# Side-chain changes in a nanobody directed at a bacterial two-component protein

The target came from a two-component hybrid sensor and regulator of *Sandaracinus amylolyticus* and may represent a single domain. Its site was a helical surface combining hydrophobic and acidic side chains.

Target sequence: MQLEGITALVVDDHRDTLELAGMVLEWDGAHVLEAKSAEEALKLLDRNVVDVVVCDIYLPRLDGRAFVRELRRRHDQKREIPALAVSGDADPERVQLALDAGFDKFQAKPLDTDVLVEQVRRLVGR

Starting nanobody: DVQLVESGGGLVQPGGSLRLSCAASESIVADHIMAWYRQGPGEQRELVAVIATGGYALYADSVKGRFTISRDNAKNMVYLLMSNLRPEDTAVYYCNRYRRGPWGQGTQVTVSS

Backbone model:
């Protein structure tokens, strides 16, 4: 299992995306924490070891860019957790906005499950 | 609380087919990712196939192209259609919610020439 011992936080307000991403990462050995909002995700980060974040850009209230800015503003080692942005909008300008906000990589929806696993693997140094 | 009853196993020749069924004691299938696991002699229980609530399925490499997982939410059933069976598929097969117990008795599949 390529992700054994890795904890991933998946953030998306849509059940189907959370379920698919979570199932695919768990299939390869990850422990998955799920959040339906940026607020929930930030609380999970406070309470858990997290090795990688997979976060939808479009979330209610605090969007994914606001989420990753908060992550990068932390005063502990968690500010360095690699973060993958996911979105249905792959316009190059929007991709750049996500990277500028603090995401390390971007993947377009609908998620390619092989690509998702590969990007997460690379982000965690596997 | 939730009981899962697996059935449909048996003795089959290599290249044969079997259809396994899983009946849940409560209406839980529609709301959960469901999975088939198997445990061969002296081995740990391993994940064989998983099916999301929306029908997306994943398979272990050893069974891709030969096994098909499906769900019938109205009947609260999960199925595993196994084709082109091989001796290494010999195991007790278990159905459950993905990554959860408790476990039923399973159903024995034996592939022998």
């Amino acid at each position: 299992m390529q992700l054994e011992g890795i904890t991933a936080l998946v953030v998306d307000d849509h059940r189907d995306t959370l379920e698919l991403a979570g199932m695919v990462l768990e299939w390869d050995g990850a422990h998955v924490l799920e959040a339906k909002s940026a607020e929930e995700a930030l609380k999970l980060l406070d309470r858990n070891v997290v090795d990688v974040v997979v976060c939808d850009i479009y979330l209610p209230r605090l969007d994914g860019r606001a989420f990753v800015r908060e992550l990068r503003r932390r005063h502990d080692q968690k500010r360095e957790i690699p973060a993958l942005a996911v979105s249905g909008d792959a316009d190059p300008e929007r991709v750049q906005l996500a990277l500028d906000a603090g995401f390390d990589k971007f993947q377009a929806k609908p998620l390619d499950t092989d690509v998702l696993v590969e990007q997460v693997r690379r982000l965690v140094g596997r | 609380d939730v009981q899962l009853v697996e059935s449909g196993g048996g003795l089959v020749q290599p290249g044969g087919s079997l259809r396994l069924s899983c009946a849940a004691s409560e209406s839980i299938v529609a709301d959960h990712i469901m999975a088939w696991y198997r445990q061969g002699p002296g081995e740990q229980r391993e994940l064989v196939a998983v099916i999301a609530t929306g029908g997306y399925a994943l398979y272990a490499d050893s069974v891709k192209g030969r096994f098909t997982i499906s769900r019938d939410n109205a009947k609260n059933m999960v199925y595993l259609l196994m084709s082109n069976l091989r001796p290494e598929d010999t195991a007790v097969y278990y159905c459950n919610r993905y990554r959860r117990g408790p476990w039923g008795q399973g159903t024995q599949v034996t592939v022998s020439s």

All structures and binding effects described here were predicted computationally, not measured. Numbering runs sequentially along each chain.

Initially, the binder met target Glu19, Leu20, Met23, Val24, Glu26, Trp27 and Thr113 through its three complementarity-determining regions (CDRs) and framework Leu47. Each trial edited the best binder so far, called the working design.

## Trial 1

Tyr56→Arg/Tyr98→Ser replaced two tyrosines touching target Met23, in CDR2 and CDR3 respectively. The first also met target Leu20 and hydrogen-bonded to Thr113. When assessed, the variant was predicted to greatly underperform the starting design. No reliable complex emerged, possibly because both aromatic surfaces were lost.

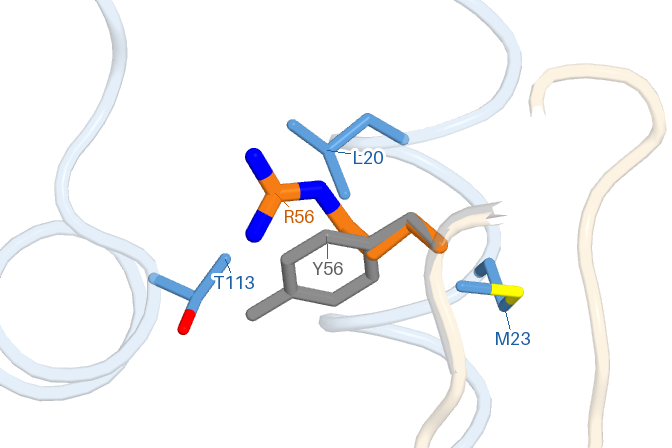
Tyr56→Arg overlaid on the earlier pose, with the old side chain gray, the new orange, and target Leu20, Met23 and Thr113 blue. Dashes in these pictures mark polar contacts in a single prediction; a bond that most other predictions lack is treated as absent in the text.

## Trial 2

Ala52→Leu/Tyr98→Phe altered CDR2 and CDR3 contacts with target Met23. Per the model, the pair probably lowered affinity sharply. The binder could not be placed with confidence; leucine may have overfilled the space alanine occupied.

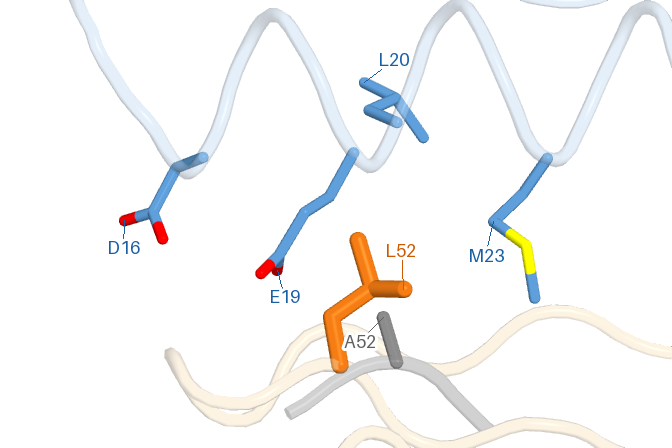
Ala52→Leu beside target Asp16, Glu19, Leu20 and Met23.

## Trial 3

Ala52→Ser/Tyr98→Phe/Arg99→Leu changed the same two positions and a CDR3 arginine lying against target Glu26. Predicted recognition was better, and this became the working design. Ser52 and Leu99 kept their predecessors' partners, Phe98 added target Glu26, and binder Tyr56 lost its hydrogen bond. No edit was isolated, but the result suggested that Leu52, rather than Phe98, had harmed trial 2.

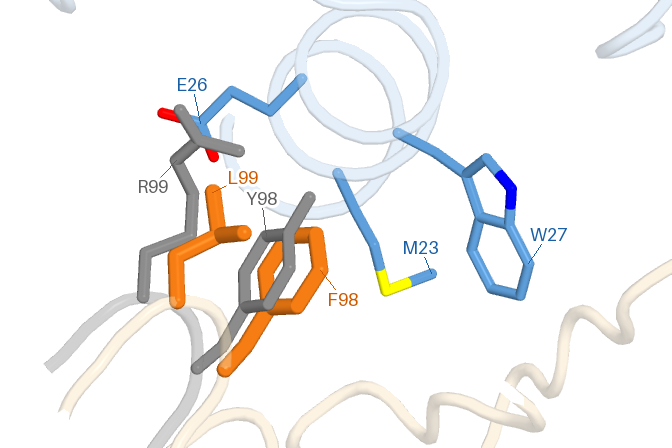
Tyr98→Phe/Arg99→Leu beside target Met23, Glu26 and Trp27.

## Trial 4

Ala30→Ser/Ala57→Thr/Leu99→Arg replaced CDR1 and CDR2 alanines lacking stable contacts and restored arginine beside target Glu26. Affinity was estimated to be lower than the working design's. Arg99 still touched Glu26, and the other two remained unengaged, so the contacts did not explain the decline.

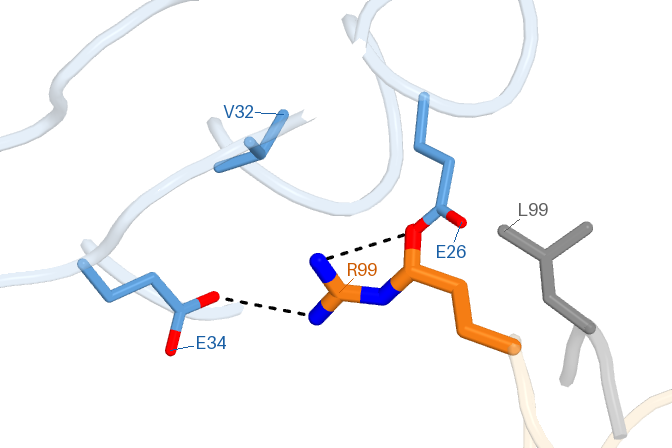
Leu99→Arg with target Glu26, Val32 and Glu34.

## Trial 5

Ile33→Tyr/Leu58→Trp/Leu99→Ile affected all three loops. Ile33 had touched target Glu19 and Met23; Leu58, target Met23, Val24 and Trp27; and Leu99, target Glu26. The variant was predicted to be a much weaker binder. Its placement was unresolved, perhaps because tryptophan crowded the hydrophobic patch.

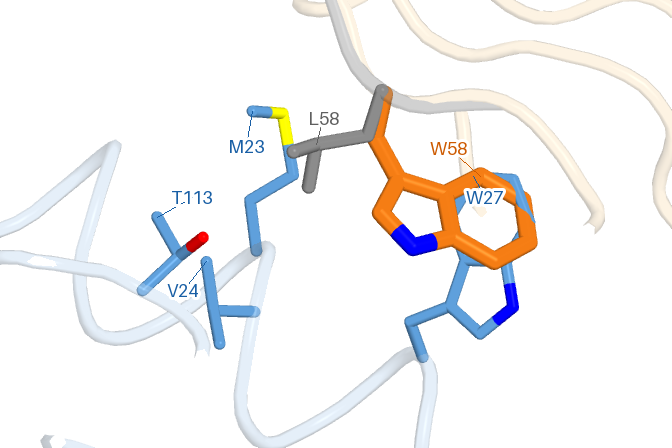
Leu58→Trp overlaid on the earlier pose, near target Met23, Val24 and Trp27.

## Trial 6

Val50→Arg/Leu58→Lys exchanged two CDR2 residues covering target Met23 and Trp27. With these edits, the modelled binder likely ranked far below the working design. No dependable arrangement was found. Burying two positive charges against nonpolar surface would plausibly cost hydration without supplying partners.

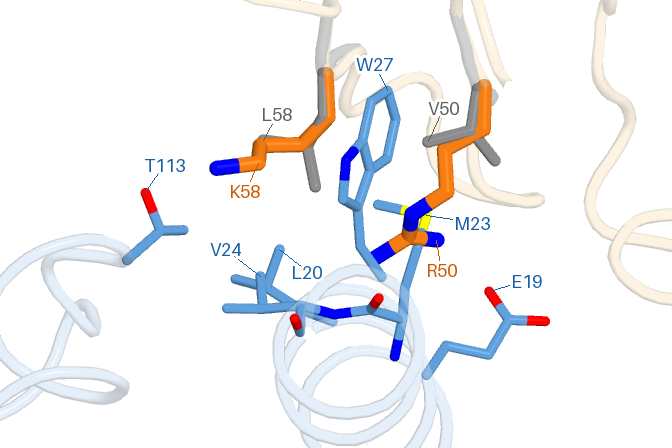
Val50→Arg/Leu58→Lys overlaid on the earlier pose, near target Met23, Val24 and Trp27.

## Trial 7

Ile33→Thr/Thr53→Ile/Leu99→Tyr altered contacts with target Glu19, Met23 and Glu26. Thr53, in CDR2, had made backbone and side-chain hydrogen bonds to Glu19. On assessment, the binder was predicted to fall far short of the working design. Its position was uncertain, though losing the hydroxyl at position 53 may have contributed.

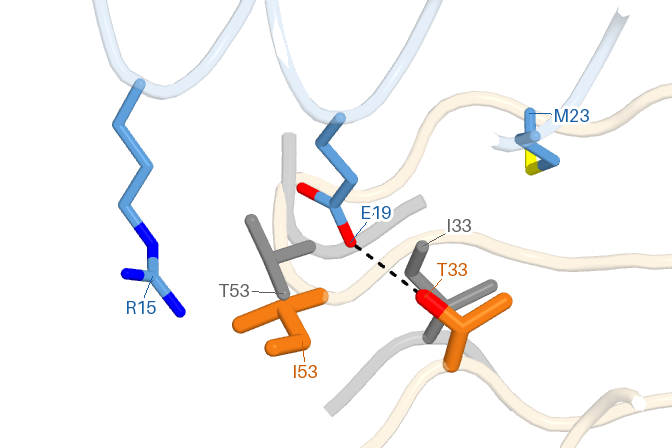
Ile33→Thr/Thr53→Ile beside target Arg15, Glu19 and Met23.

## Trial 8

Val50→Ala/Gly54→Ala shortened a valine touching target Met23 and Trp27 and enlarged a CDR2 glycine grazing target Glu19. According to the model, this probably boosted affinity, and both edits were carried forward. Ala50 retained target Trp27, Ala54 reached target Asp16, and binder Phe98 gained contact with Trp27. The added methyl, closer seating around the smaller Ala50, or both could have helped.

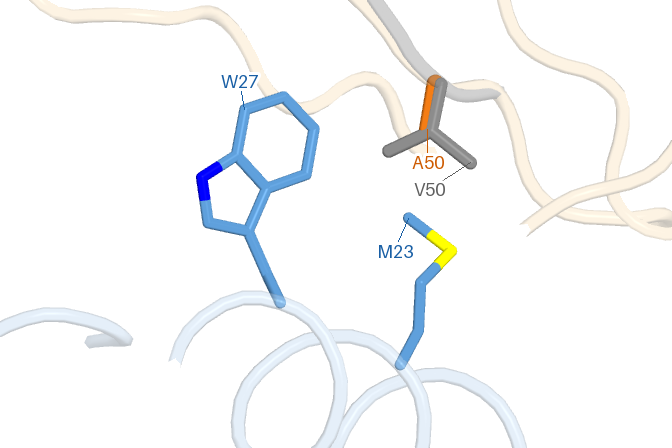
Val50→Ala beside target Met23 and Trp27.

## Trial 9

Ile33→Leu/Ser52→Pro changed two residues that now both touched target Glu19 and Met23. In this variant, computed recognition was much poorer. No convincing complex was obtained. Proline may have distorted CDR2, or leucine's different branching may have fitted badly.

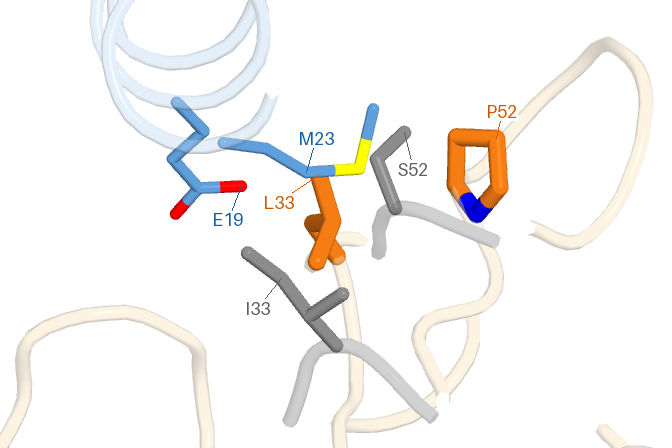
Ile33→Leu/Ser52→Pro beside target Glu19 and Met23.

## Trial 10

Ser52→Met/Phe98→Leu replaced the serine against target Glu19 and Met23 and the ring spanning target Met23, Glu26 and Trp27. Estimated affinity was far below the working design's. The geometry remained uncertain, but the result again suggested limited room at position 52, possibly compounded by losing the ring.

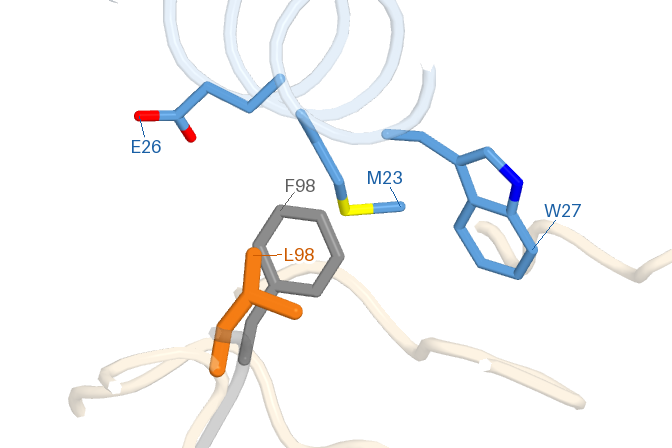
Phe98→Leu overlaid on the earlier pose, near target Met23, Glu26 and Trp27.

## Trial 11

Ser52→Leu/Leu58→Ile/Leu99→Phe edited residues that together covered target Glu19, Met23, Val24, Glu26 and Trp27. Relative to the working design, the variant was expected to bind far more weakly. Like the other variants with a large residue at position 52, it could not be reliably positioned, consistent with crowding.

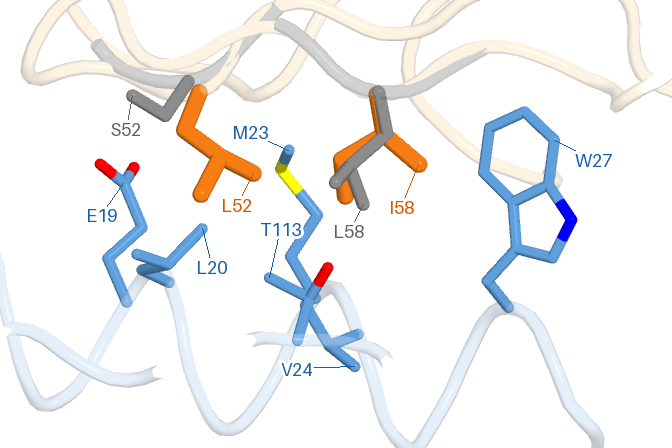
Ser52→Leu/Leu58→Ile overlaid on the earlier pose, near target Glu19, Met23, Val24 and Trp27.

## Trial 12

Tyr59→Leu/Leu99→Ser changed a CDR2 tyrosine brushing target Trp27 and the leucine against target Glu26. With this pair, predicted binding likely ranked below the working design's. Leu59 stayed marginal, Ser99 scarcely reached Glu26, and binder Ala54 lost target Asp16. Reduced packing at both ends of the site may have been responsible.

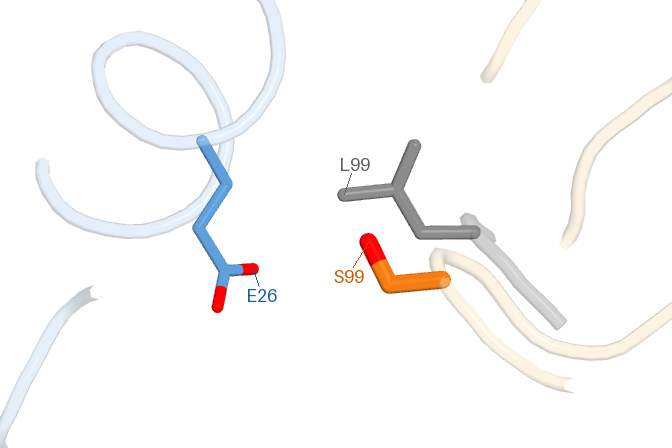
Leu99→Ser beside target Glu26.

## Trial 13

Ala54→Lys/Tyr56→Phe/Phe98→His altered the respective contacts with target Asp16, Leu20 and the Met23–Glu26–Trp27 cluster. Assessed computationally, the binder greatly underperformed the working design. Lys54 kept target Asp16 and Phe56 added target Met23 and Thr113, but His98 only grazed target Met23 and Glu26. Losing phenylalanine's nonpolar packing may have outweighed the gains.

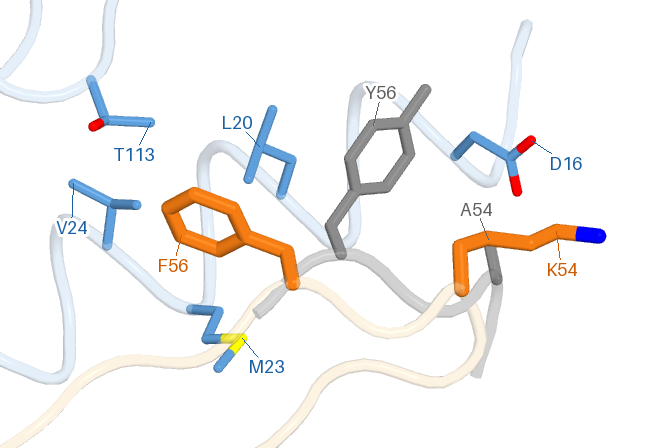
Ala54→Lys/Tyr56→Phe beside target Asp16, Leu20, Met23 and Thr113.

## Trial 14

Ala50→Ser/Tyr56→Leu/Leu58→Met changed the CDR2 residues covering target Leu20, Met23, Val24 and Trp27. Per the model, affinity probably fell steeply. Each position kept its partners, Ser50 hydrogen-bonded to target Trp27, and binder Ala60 also reached that ring, while Ala54 lost target Asp16. These contacts hardly explained so large a decline.

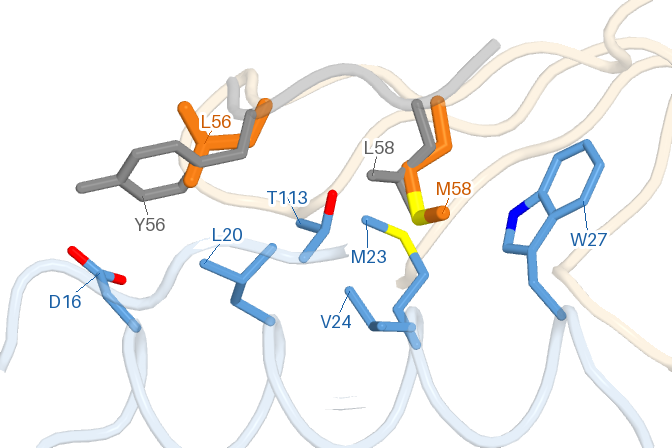
Tyr56→Leu/Leu58→Met beside target Leu20, Met23, Val24 and Trp27.

## Trial 15

Ile33→Tyr/Thr53→Tyr/Phe98→His replaced two partners of target Glu19 and the ring against target Met23, Glu26 and Trp27. Predicted recognition was poorer. Both tyrosines made backbone hydrogen bonds to Glu19, and Tyr33 also bonded to Glu26. However, position 53 lost its side-chain bond, His98 retained only Glu26, and binder Ala54 and Leu99 lost their contacts. The new bonds apparently failed to compensate.

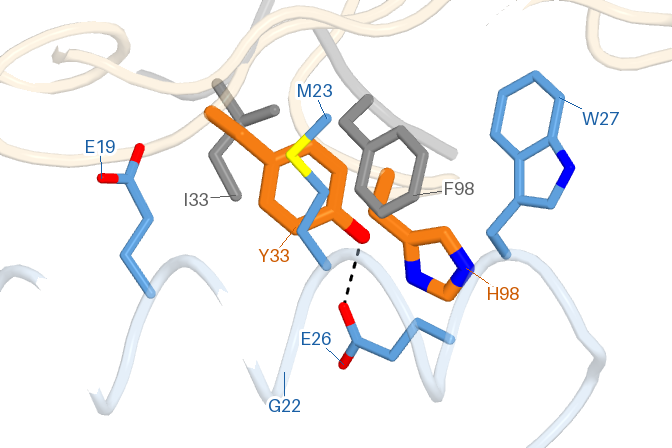
Ile33→Tyr/Phe98→His beside target Glu19, Met23, Glu26 and Trp27.

## Trial 16

Thr53→Tyr/Ala54→Tyr enlarged the neighbours engaging target Glu19 and Asp16. Affinity was estimated to be much lower than the working design's. Tyr54 touched both acids and binder Tyr56 regained its bond to target Thr113, but Tyr53 merely skimmed Glu19. Losing the hydrogen bonds to that glutamate was a likely cause.

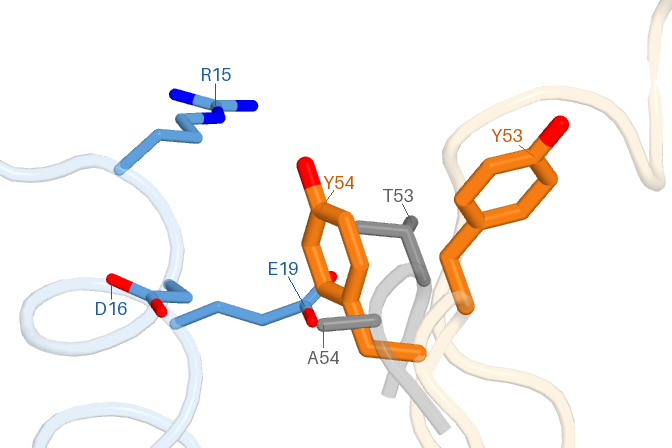
Thr53→Tyr/Ala54→Tyr beside target Arg15, Asp16 and Glu19.

## Trial 17

Thr53→Asn/Leu58→Trp/Leu99→Met changed the respective partners of target Glu19, the Met23–Val24–Trp27 patch and Glu26. The variant was modelled as a far weaker binder than the working design. No trustworthy placement resulted. Tryptophan may again have been too bulky, and asparagine may not have reproduced threonine's bonding geometry.

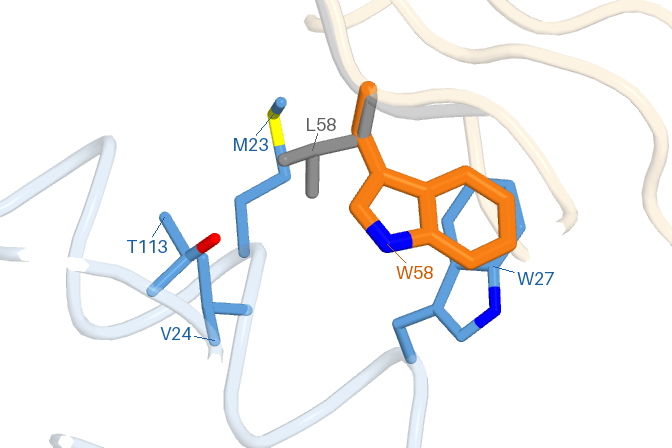
Leu58→Trp overlaid on the earlier pose, near target Met23, Val24 and Trp27.

## Trial 18

Ala50→Leu/Ser52→Gly/Tyr59→Val edited the alanine against target Trp27, the serine against target Glu19 and Met23, and the tyrosine grazing Trp27. With these edits, the modelled binder likely ranked below the working design. Leu50 added Met23, but Gly52 and Val59 made only faint contact. Binder Phe98 lost Met23 and Trp27, and Ala54 lost target Asp16, suggesting that bulk at position 50 displaced other contacts.

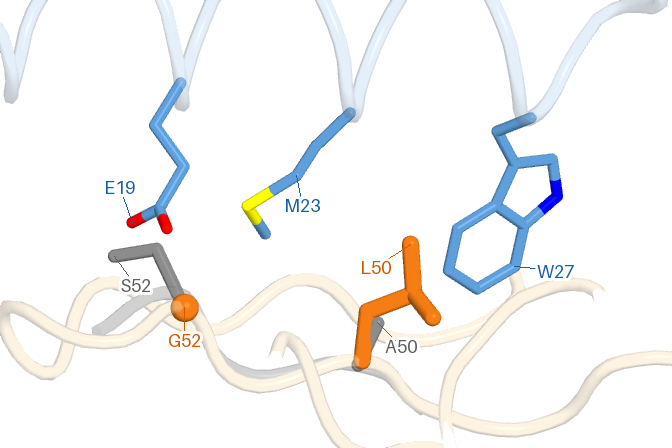
Ala50→Leu/Ser52→Gly beside target Glu19, Met23 and Trp27.

## The resulting design and the target's preferences

The best design arose in trial 8 and carried Val50→Ala/Ala52→Ser/Gly54→Ala/Tyr98→Phe/Arg99→Leu. Its predicted binding was far better than the starting nanobody's, and its interface was modelled with confidence.

Final sequence: DVQLVESGGGLVQPGGSLRLSCAASESIVADHIMAWYRQGPGEQRELVAAISTAGYALYADSVKGRFTISRDNAKNMVYLLMSNLRPEDTAVYYCNRFLRGPWGQGTQVTVSS

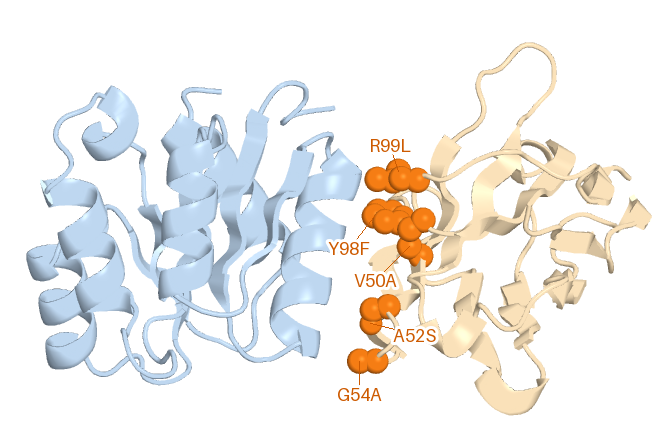
The final complex, with the target pale blue, the binder pale orange and the changed side chains as orange spheres.

Because every trial combined edits, preferences at single positions remained inferences. The predictions favored nonpolar cover over target Met23, Val24 and Trp27, supplied by binder Ile33, Leu47, Leu58 and Phe98, with Tyr56 against target Leu20. They also favored small side chains at binder positions 50, 52 and 54, a threonine at 53 hydrogen-bonding to target Glu19, and a leucine at 99 against target Glu26.

The predictions disfavored variants with positive charges over the hydrophobic patch, bulk or proline at binder position 52, tryptophan at 58, or replacements for Thr53 or Phe98. Extra contacts and hydrogen bonds did not rescue designs that gave up this compact fit.